Designing a nanobody against a PaaI family thioesterase

The nanobody covers a largely nonpolar surface on a PaaI family thioesterase from an Anaerolineae bacterium, where helices and strands meet loops from both ends of the chain. Every structure and outcome here is computed, and none has experimental confirmation.

Target: MTHQPIPQMTIEALNAACKNTAMEVMGIEAIAIDDEQIELHMPITNAARQPMGLMHGGINMLLAETAASMHSAYLADMTKEAPVGIEINGSHLRSARDGTVKTVGRVLRRTRSLVFHQVDIYHMESGQLLCSARVTNFFKPLPGTNSADG

Starting nanobody: QVQLVESGGGLVQPGGSLRLSCAASGFTFSIAIMAWFRQAPGKEREGVSWLLIGFGLTTYVDSVKDRFTISRHNANNTVYLQMNMLKPEDTAIYYCAAIVYRERGGLAEIEAYWGQGTQVTVSS

Structure prediction before any mutation:
Amino acid sequence: MTHQPIPQMTIEALNAACKNTAMEVMGIEAIAIDDEQIELHMPITNAARQPMGLMHGGINMLLAETAASMHSAYLADMTKEAPVGIEINGSHLRSARDGTVKTVGRVLRRTRSLVFHQVDIYHMESGQLLCSARVTNFFKPLPGTNSADG
Amino acid sequence: QVQLVESGGGLVQPGGSLRLSCAASGFTFSIAIMAWFRQAPGKEREGVSWLLIGFGLTTYVDSVKDRFTISRHNANNTVYLQMNMLKPEDTAIYYCAAIVYRERGGLAEIEAYWGQGTQVTVSS
């Protein structure tokens, strides 16, 4: 029986990958992950605010993209494929000014080459839903797994 | 220009150790996937070990797990493969590989680059 190597994607690995990225600047932290979903937390600081002092609606899309991309990396065999975000859409339902947001990305469907996530973003202190989004990732094959073209 | 230069191969007795080195240049090392592959006589090239640098993760094919260790030098773009408890079955040409993103026309593409290989021979 051959065992294919699959990288052990842990919360620690996901958070380490945030160093020197937009996720670090925003304070985005992965909290929990399994085969069905991922949870992120982010404090609302001035880095996330638009000129009227509310959390910028675009931050909801950043959070949704981040959750789906991280969960796709968890689902992938990163020795053979890399997830690439190819579509995102969402509805901004409520605004928040302060506190912490919780982002929950859940798998809607996975095919051989695609994964679709529903991503919901909540204001933790009030429990209210701020944004509902859908994100699609494509698992792009990495070159050279059986290649002799090197 | 991407360059991968392997070194450290040689002849060793069963149970011995070797450390392979791969000096890498021409790409952003901190987010690359670095890997070691090997090709034994009459066999297809197979993956041995991977270092997903951006994630700080390593993984190994089962046949070398607990005997081989992939690592990197923090101060330079060098990846190592420490091979312990070597067996005749480990005899192969070992290749360093880099899986990287390259920009093409404003878009990022994933490409693989290969070194020339270094021979490891385990013989009693």

Residues are numbered sequentially along each chain, without an antibody numbering scheme. All mutations are in the binder, and each variant is compared with the baseline, the best design so far.

1. The binder's Phe55, in CDR2, rests on target Met9, Ala13, Ala17 and Met78. If F55W were the only change, would binding stay the same? Yes, it is predicted to stay about level, so the baseline stands. Tryptophan trades target Ala13 for Leu14 and Ala73, suggesting that this greasy patch accepts a larger ring without rewarding it.

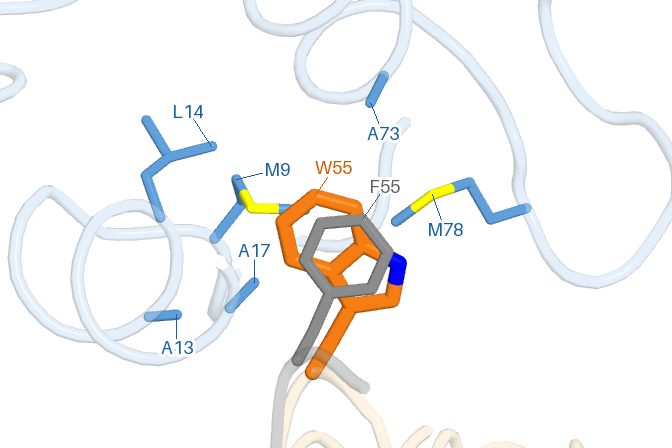
F55W among target Met9, Ala13, Leu14, Ala17, Ala73 and Met78, with the old side chain gray, the new one orange and target residues blue. Throughout, dashed lines are the polar contacts of just the one model drawn; only those that persist from model to model count as bonds in the text.

2. Binder Leu52 in CDR2 touches target Met78, while in CDR3 Tyr101 grazes target Ala82 and Ile110 meets Leu142 and Pro143. Is it true that L52I/Y101S/I110V strengthens binding? False; predicted binding weakens, and the variant is dropped. It has no reliable placement on the target, and the responsible mutation cannot be singled out.

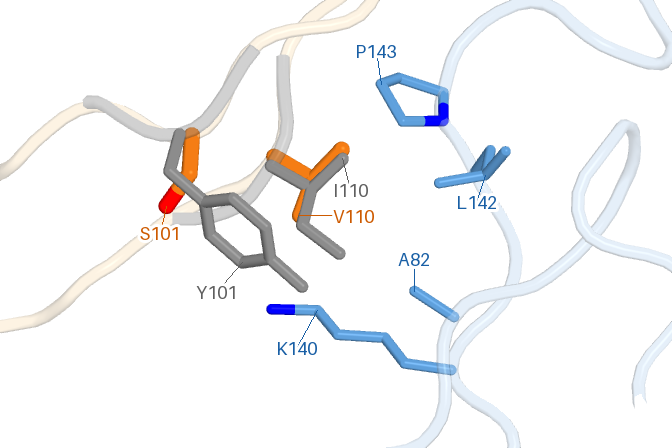
I110V and Y101S with target Ala82, Lys140, Leu142 and Pro143.

3. Binder Leu57 in CDR2 lies against target Met9 and Ala13, Ile110 covers target Leu142 and Pro143, and Glu111 skims that proline. How would you characterise L57Q/I110V/E111K? Unfavourable: modelled binding suffers, and the baseline stays. The docking becomes uncertain, perhaps because of the polar glutamine or the charge reversal.

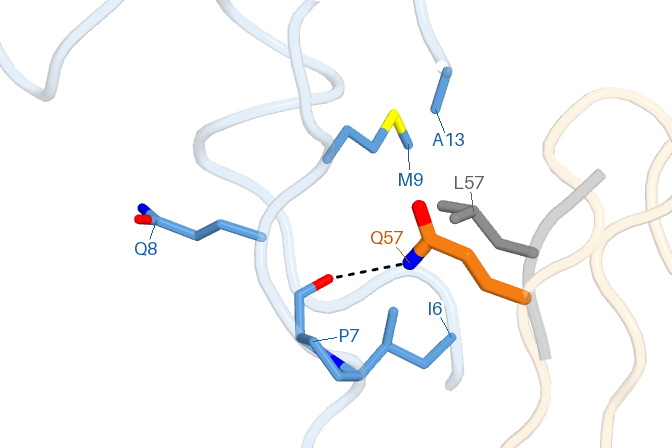
L57Q with target Ile6, Pro7, Gln8, Met9 and Ala13.

4. Binder Leu57 contacts target Met9 and Ala13, Thr59 in CDR2 contacts target Pro7, and Ile99 in CDR3 contacts target Leu142. Does binding drop with L57Q/T59D/I99Y? Yes, the prediction drops, and none is kept. No dependable complex emerges. L57Q appears in both this setback and the previous one, which makes it a suspect without isolating it.

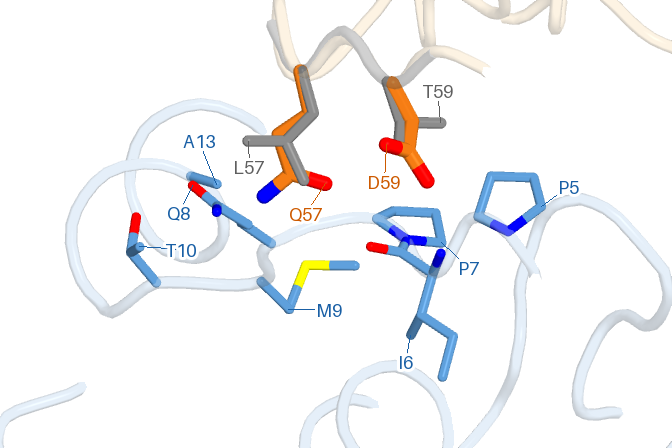
T59D and L57Q laid onto the earlier design's pose, near target Pro5, Pro7, Met9 and Ala13.

5. Binder Ile33, in CDR1, only brushes target Met78 and Leu142. What is the verdict on I33T? Beneficial in the prediction, and it enters the baseline. The smaller, more polar threonine makes no lasting contact with the target, so contacts do not explain the gain.

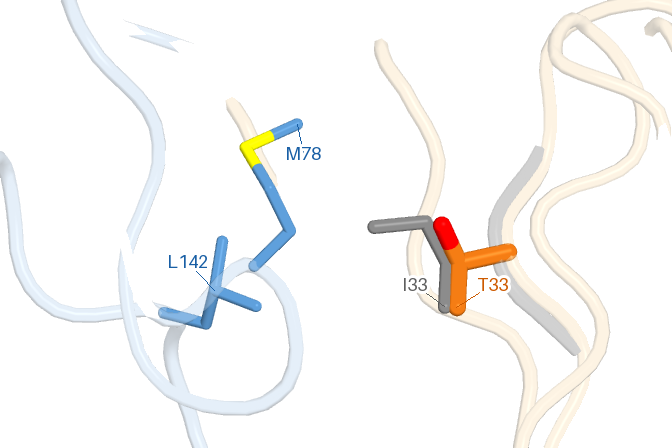
I33T with target Met78 and Leu142.

6. Binder Phe55 sits on target Met9, Ala13, Ala17 and Met78, and Ile110 on target Leu142 and Pro143. Would F55Y/I110R leave binding the same? No, it is predicted to decrease sharply, and the pair is discarded. The binder's position is unresolved. A hydroxyl and a charge both arrive at nonpolar sites, and either could be costly to bury.

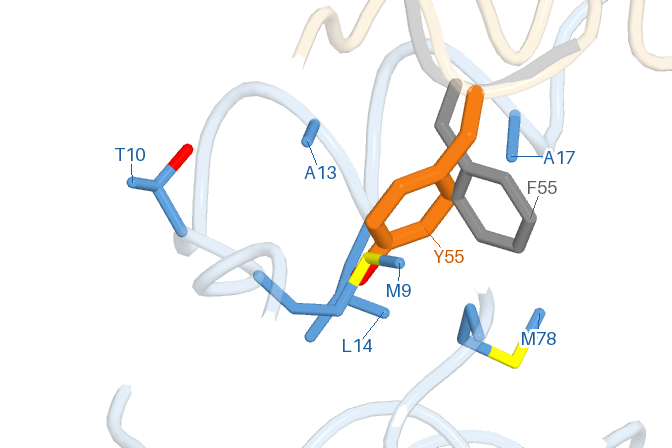
F55Y laid onto the earlier design's pose, near target Met9, Ala13, Leu14, Ala17 and Met78.

7. Binder Thr59 touches target Pro5 and Pro7. True or false: does T59Y strengthen binding? False; computed binding is essentially unchanged, as is the baseline. Tyrosine hydrogen-bonds to the backbone of target Pro7 and lies against Pro7 and Thr79. Pro5 is lost, however, and binder Phe55 leaves target Met78, so gains and losses may cancel.

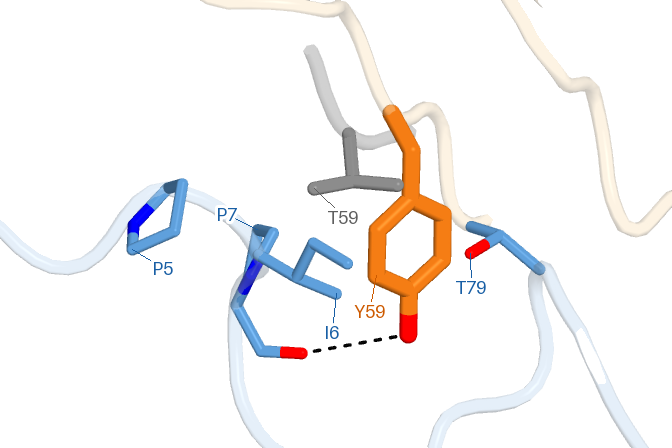
T59Y with target Pro5, Ile6, Pro7 and Thr79.

8. Binder Phe55 still covers target Met9, Ala13, Ala17 and Met78, and Ile110 target Leu142 and Pro143. What is the effect of F55E/I110T? Strongly unfavourable: predicted binding suffers badly, and neither is retained. No credible binding arrangement remains. A carboxylate among methionines and alanines is a plausible cause, though threonine also makes the other site more polar.

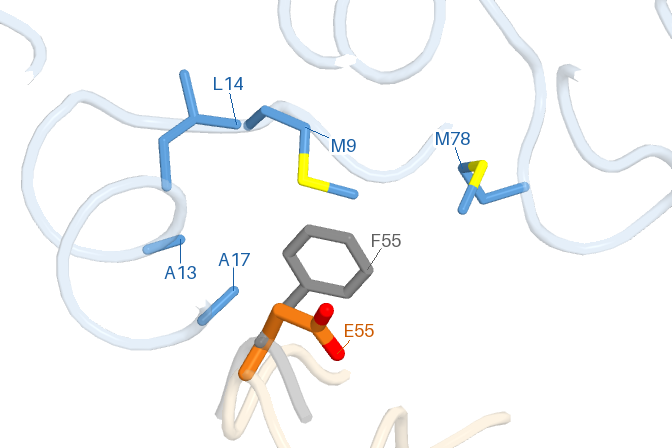
F55E laid onto the earlier design's pose, near target Met9, Ala13, Leu14, Ala17 and Met78.

9. Binder Arg102 in CDR3 has no stable target contact, while Ile110 meets target Leu142 and Pro143. Does R102V/I110V lower binding? No, the prediction holds steady, and the baseline remains. Val102 also stays clear, and Val110 keeps only target Pro143. A shorter nonpolar side chain seems tolerable at 110, hinting that other mutations hurt variants 2 and 3.

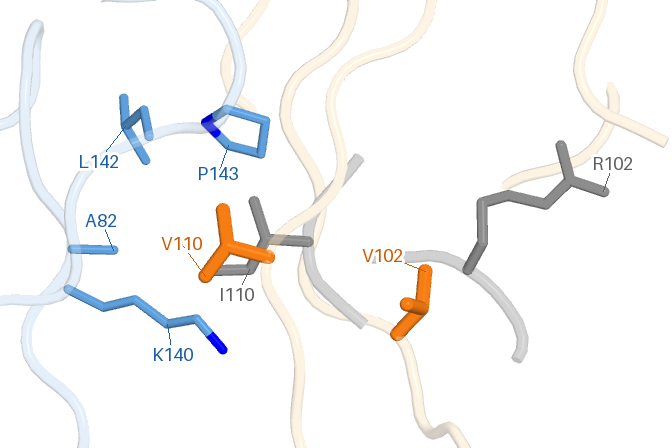
I110V and R102V, with target Ala82, Lys140, Leu142 and Pro143.

10. Binder Leu52 lies on target Pro7 and Met78, and Ala112 in CDR3 on target Pro143. What is the verdict on L52F/A112V? Beneficial, as modelled, and both join the baseline. Phe52 contacts target Ile6 and Met78, and Val112 adds target Thr145. Binder Ile110 also gains target Ala82, and framework Trp114 gains Thr145. Larger nonpolar side chains probably fill the interface better, though neither earns separate credit.

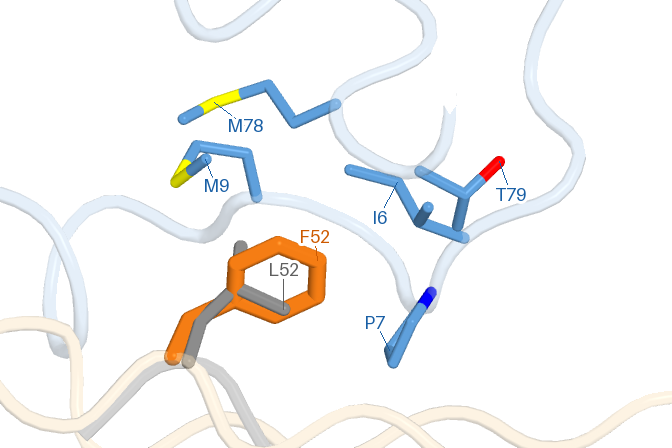
L52F with target Ile6, Pro7, Met9, Met78 and Thr79.

11. Binder Leu57 leans on target Met9 and Ala13, and Ile99 on target Leu142. With L57V/I99L, would binding remain the same? No, a large decrease is predicted, and the baseline stays. The complex cannot be placed reliably. Both mutations preserve nonpolar character, so length or branching probably matters at one or both sites.

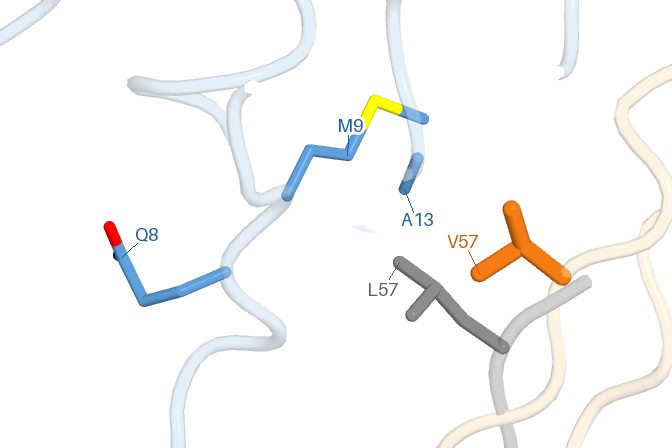
L57V with target Gln8, Met9 and Ala13.

12. Binder Ile110 now spans target Ala82, Lys140, Leu142 and Pro143. Is it true that I110S strengthens binding? False; predicted binding gets much weaker, and serine is rejected. The docking is no longer trustworthy. Since this mutation comes alone, it is good evidence that position 110 needs more nonpolar bulk than serine offers.

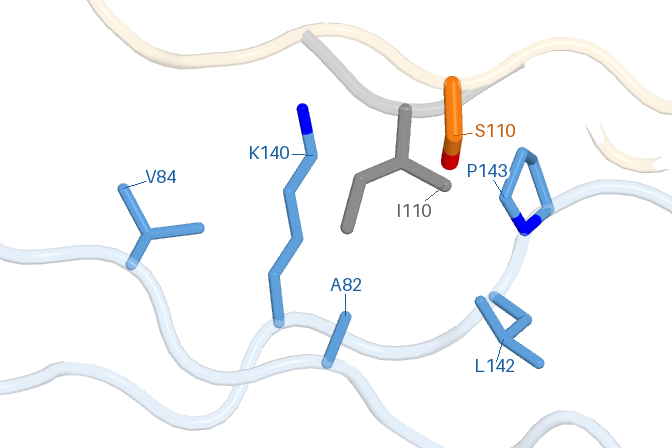
I110S with target Ala82, Val84, Lys140, Leu142 and Pro143.

13. Binder Phe55 touches target Met9, Ala17 and Met78, while Thr59 skims target Pro5, Pro7 and Thr79. How does F55L/T59Y affect binding? Unfavourably in the prediction, so the pair is set aside. Leu55 loses target Ala17, Tyr59 meets target Ile6 and Thr79, and binder Phe52 loses Ile6. With T59Y neutral earlier, losing the ring at 55 is the likelier cause.

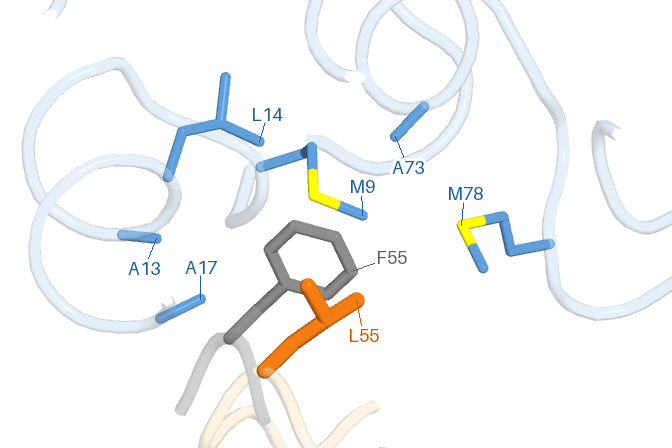
F55L with target Met9, Ala13, Leu14, Ala17, Ala73 and Met78.

14. Binder Phe29 in CDR1 makes no regular target contact, Glu109 in CDR3 grazes target Lys140, and Val112 touches target Pro143 and Thr145. Does binding drop with F29L/E109D/V112A? No, it is expected to hold steady, and nothing is carried forward. Leu29 stays clear, Asp109 forms a salt bridge with target Lys140, and the backbone of binder Thr58 hydrogen-bonds to target Gln8. These may offset Ala112 losing target Thr145.

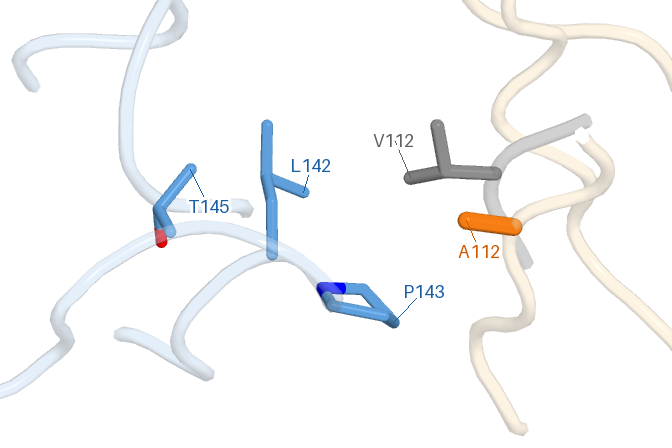
V112A with target Leu142, Pro143 and Thr145.

15. Binder Phe52 contacts target Ile6 and Met78, and Phe55 contacts target Met9, Ala17 and Met78. What is the verdict on F52Y/F55L? Highly detrimental to predicted binding, so both phenylalanines stay. No convincing complex forms. The fall exceeds that of variant 13, which also carries F55L, so the hydroxyl at 52 may add a penalty.

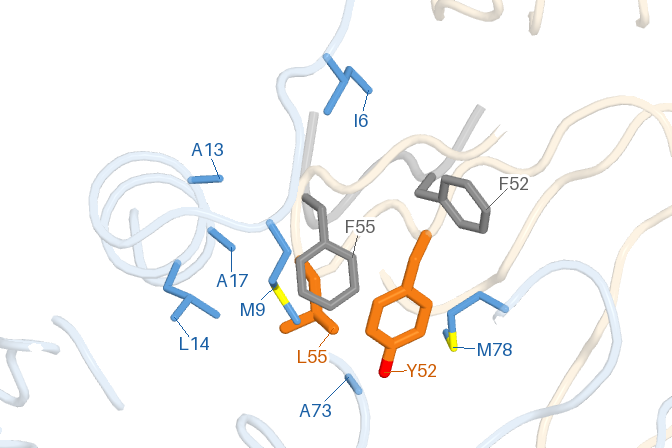
F55L and F52Y with target Ile6, Met9, Ala13, Ala17 and Met78.

16. Binder Gly54 in CDR2 brushes target Ala16 and Ala17, and Thr59 brushes target Pro5, Pro7 and Thr79. Would G54A/T59Y leave binding the same? No, it is predicted to increase, and both enter the baseline. Ala54 lightly touches target Ala13, Ala16 and Ala17, while Tyr59 settles against target Ile6 and Thr79. Alanine may steady the loop, but it is never tested without the tyrosine.

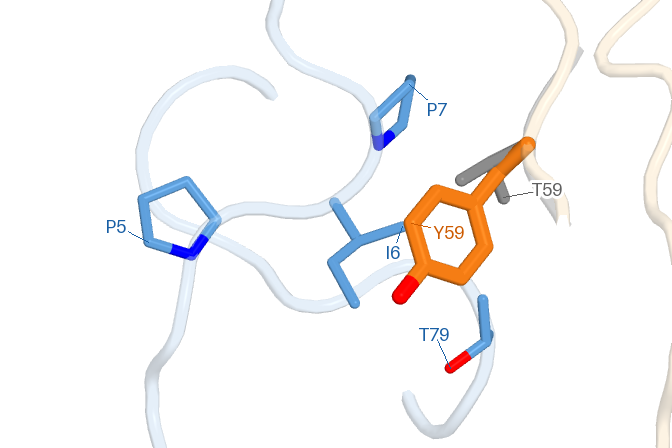
T59Y with target Pro5, Ile6, Pro7 and Thr79.

17. Binder Glu109 makes only glancing contact with target Lys140. True or false: does E109D strengthen binding? False; modelled binding is essentially unchanged, and the baseline stands. The shorter aspartate lies against the lysine and forms a salt bridge, but binder Phe55 loses target Met78 and Tyr101 loses target Ala82, possibly cancelling the benefit.

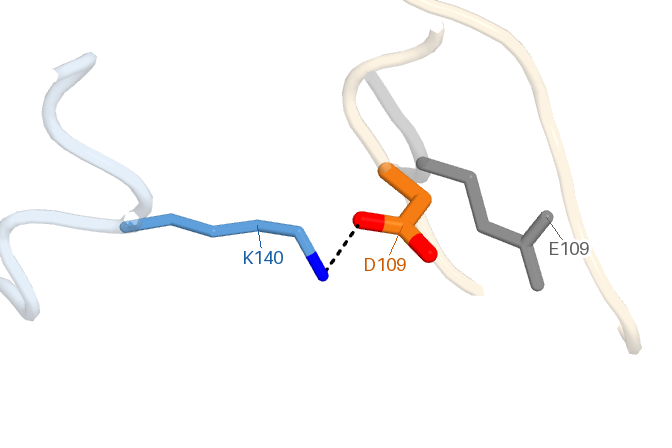
E109D with target Lys140.

18. Binder Glu103 in CDR3 has no persistent target contact, Glu109 grazes target Lys140, and Ile110 rests on target Ala82 and Lys140. How would you characterise E103A/E109D/I110V? Favourable: predicted binding improves, and all three are kept. Ala103 stays clear, Asp109 forms the salt bridge, and Val110 adds target Leu142, although binder Arg45 loses a hydrogen bond to the backbone of target Gly144. E109D alone is neutral, so the gain seems to need at least one of its companions.

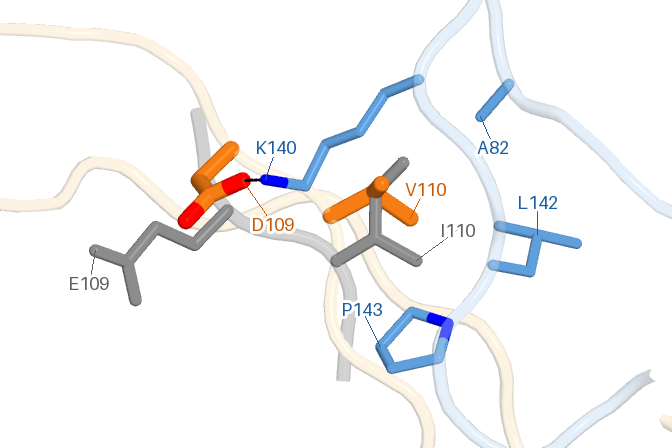
I110V and E109D with target Ala82, Lys140, Leu142 and Pro143.

The best design overall is variant 18, carrying I33T/L52F/G54A/T59Y/E103A/E109D/I110V/A112V. It is predicted to bind far better than the start, with a confidently modelled interface.

Final nanobody: QVQLVESGGGLVQPGGSLRLSCAASGFTFSIATMAWFRQAPGKEREGVSWLFIAFGLTYYVDSVKDRFTISRHNANNTVYLQMNMLKPEDTAIYYCAAIVYRARGGLADVEVYWGQGTQVTVSS

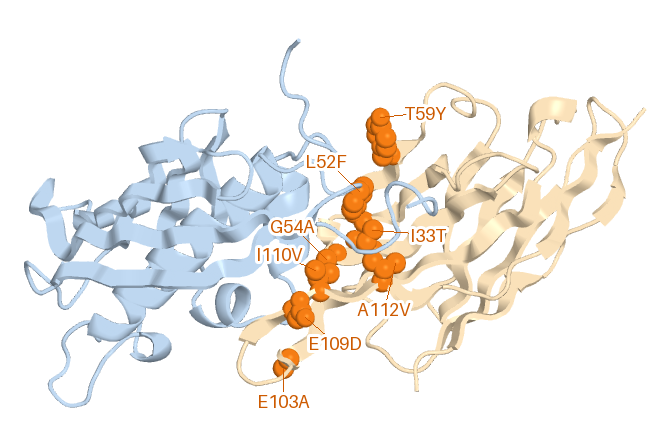
The whole final complex, with the target pale blue, the binder pale orange and side chains that differ from the start as orange spheres.

So what does this target want? The predictions favour nonpolar coverage of two patches. In CDR2, that means phenylalanine at 52 against target Pro7 and Met78, phenylalanine or tryptophan at 55 over target Met9 and Ala17, and leucine at 57 on target Met9 and Ala13. Binder Trp50 and Tyr59 cover target Thr79, with the tyrosine helping in company with Ala54.

In CDR3, they favour Ile99 on target Leu142, isoleucine or valine at 110 near target Ala82, Lys140 and Leu142, and a small nonpolar residue at 112 on target Pro143. Framework Phe37 and Trp114 extend this cover to target Thr145. Polar links complete the final interface, from binder Asp109 to target Lys140, Tyr101 to the backbone of Pro83, and Glu44 to Ser147, though a new salt bridge or hydrogen bond alone brings no predicted gain.

The clearest thing to avoid is serine at 110. On the weaker evidence of combined mutations, the predictions also disfavour polar or charged replacements at 52, 55, 57 and 110, leucine at 55, and reshaping Leu57 and Ile99.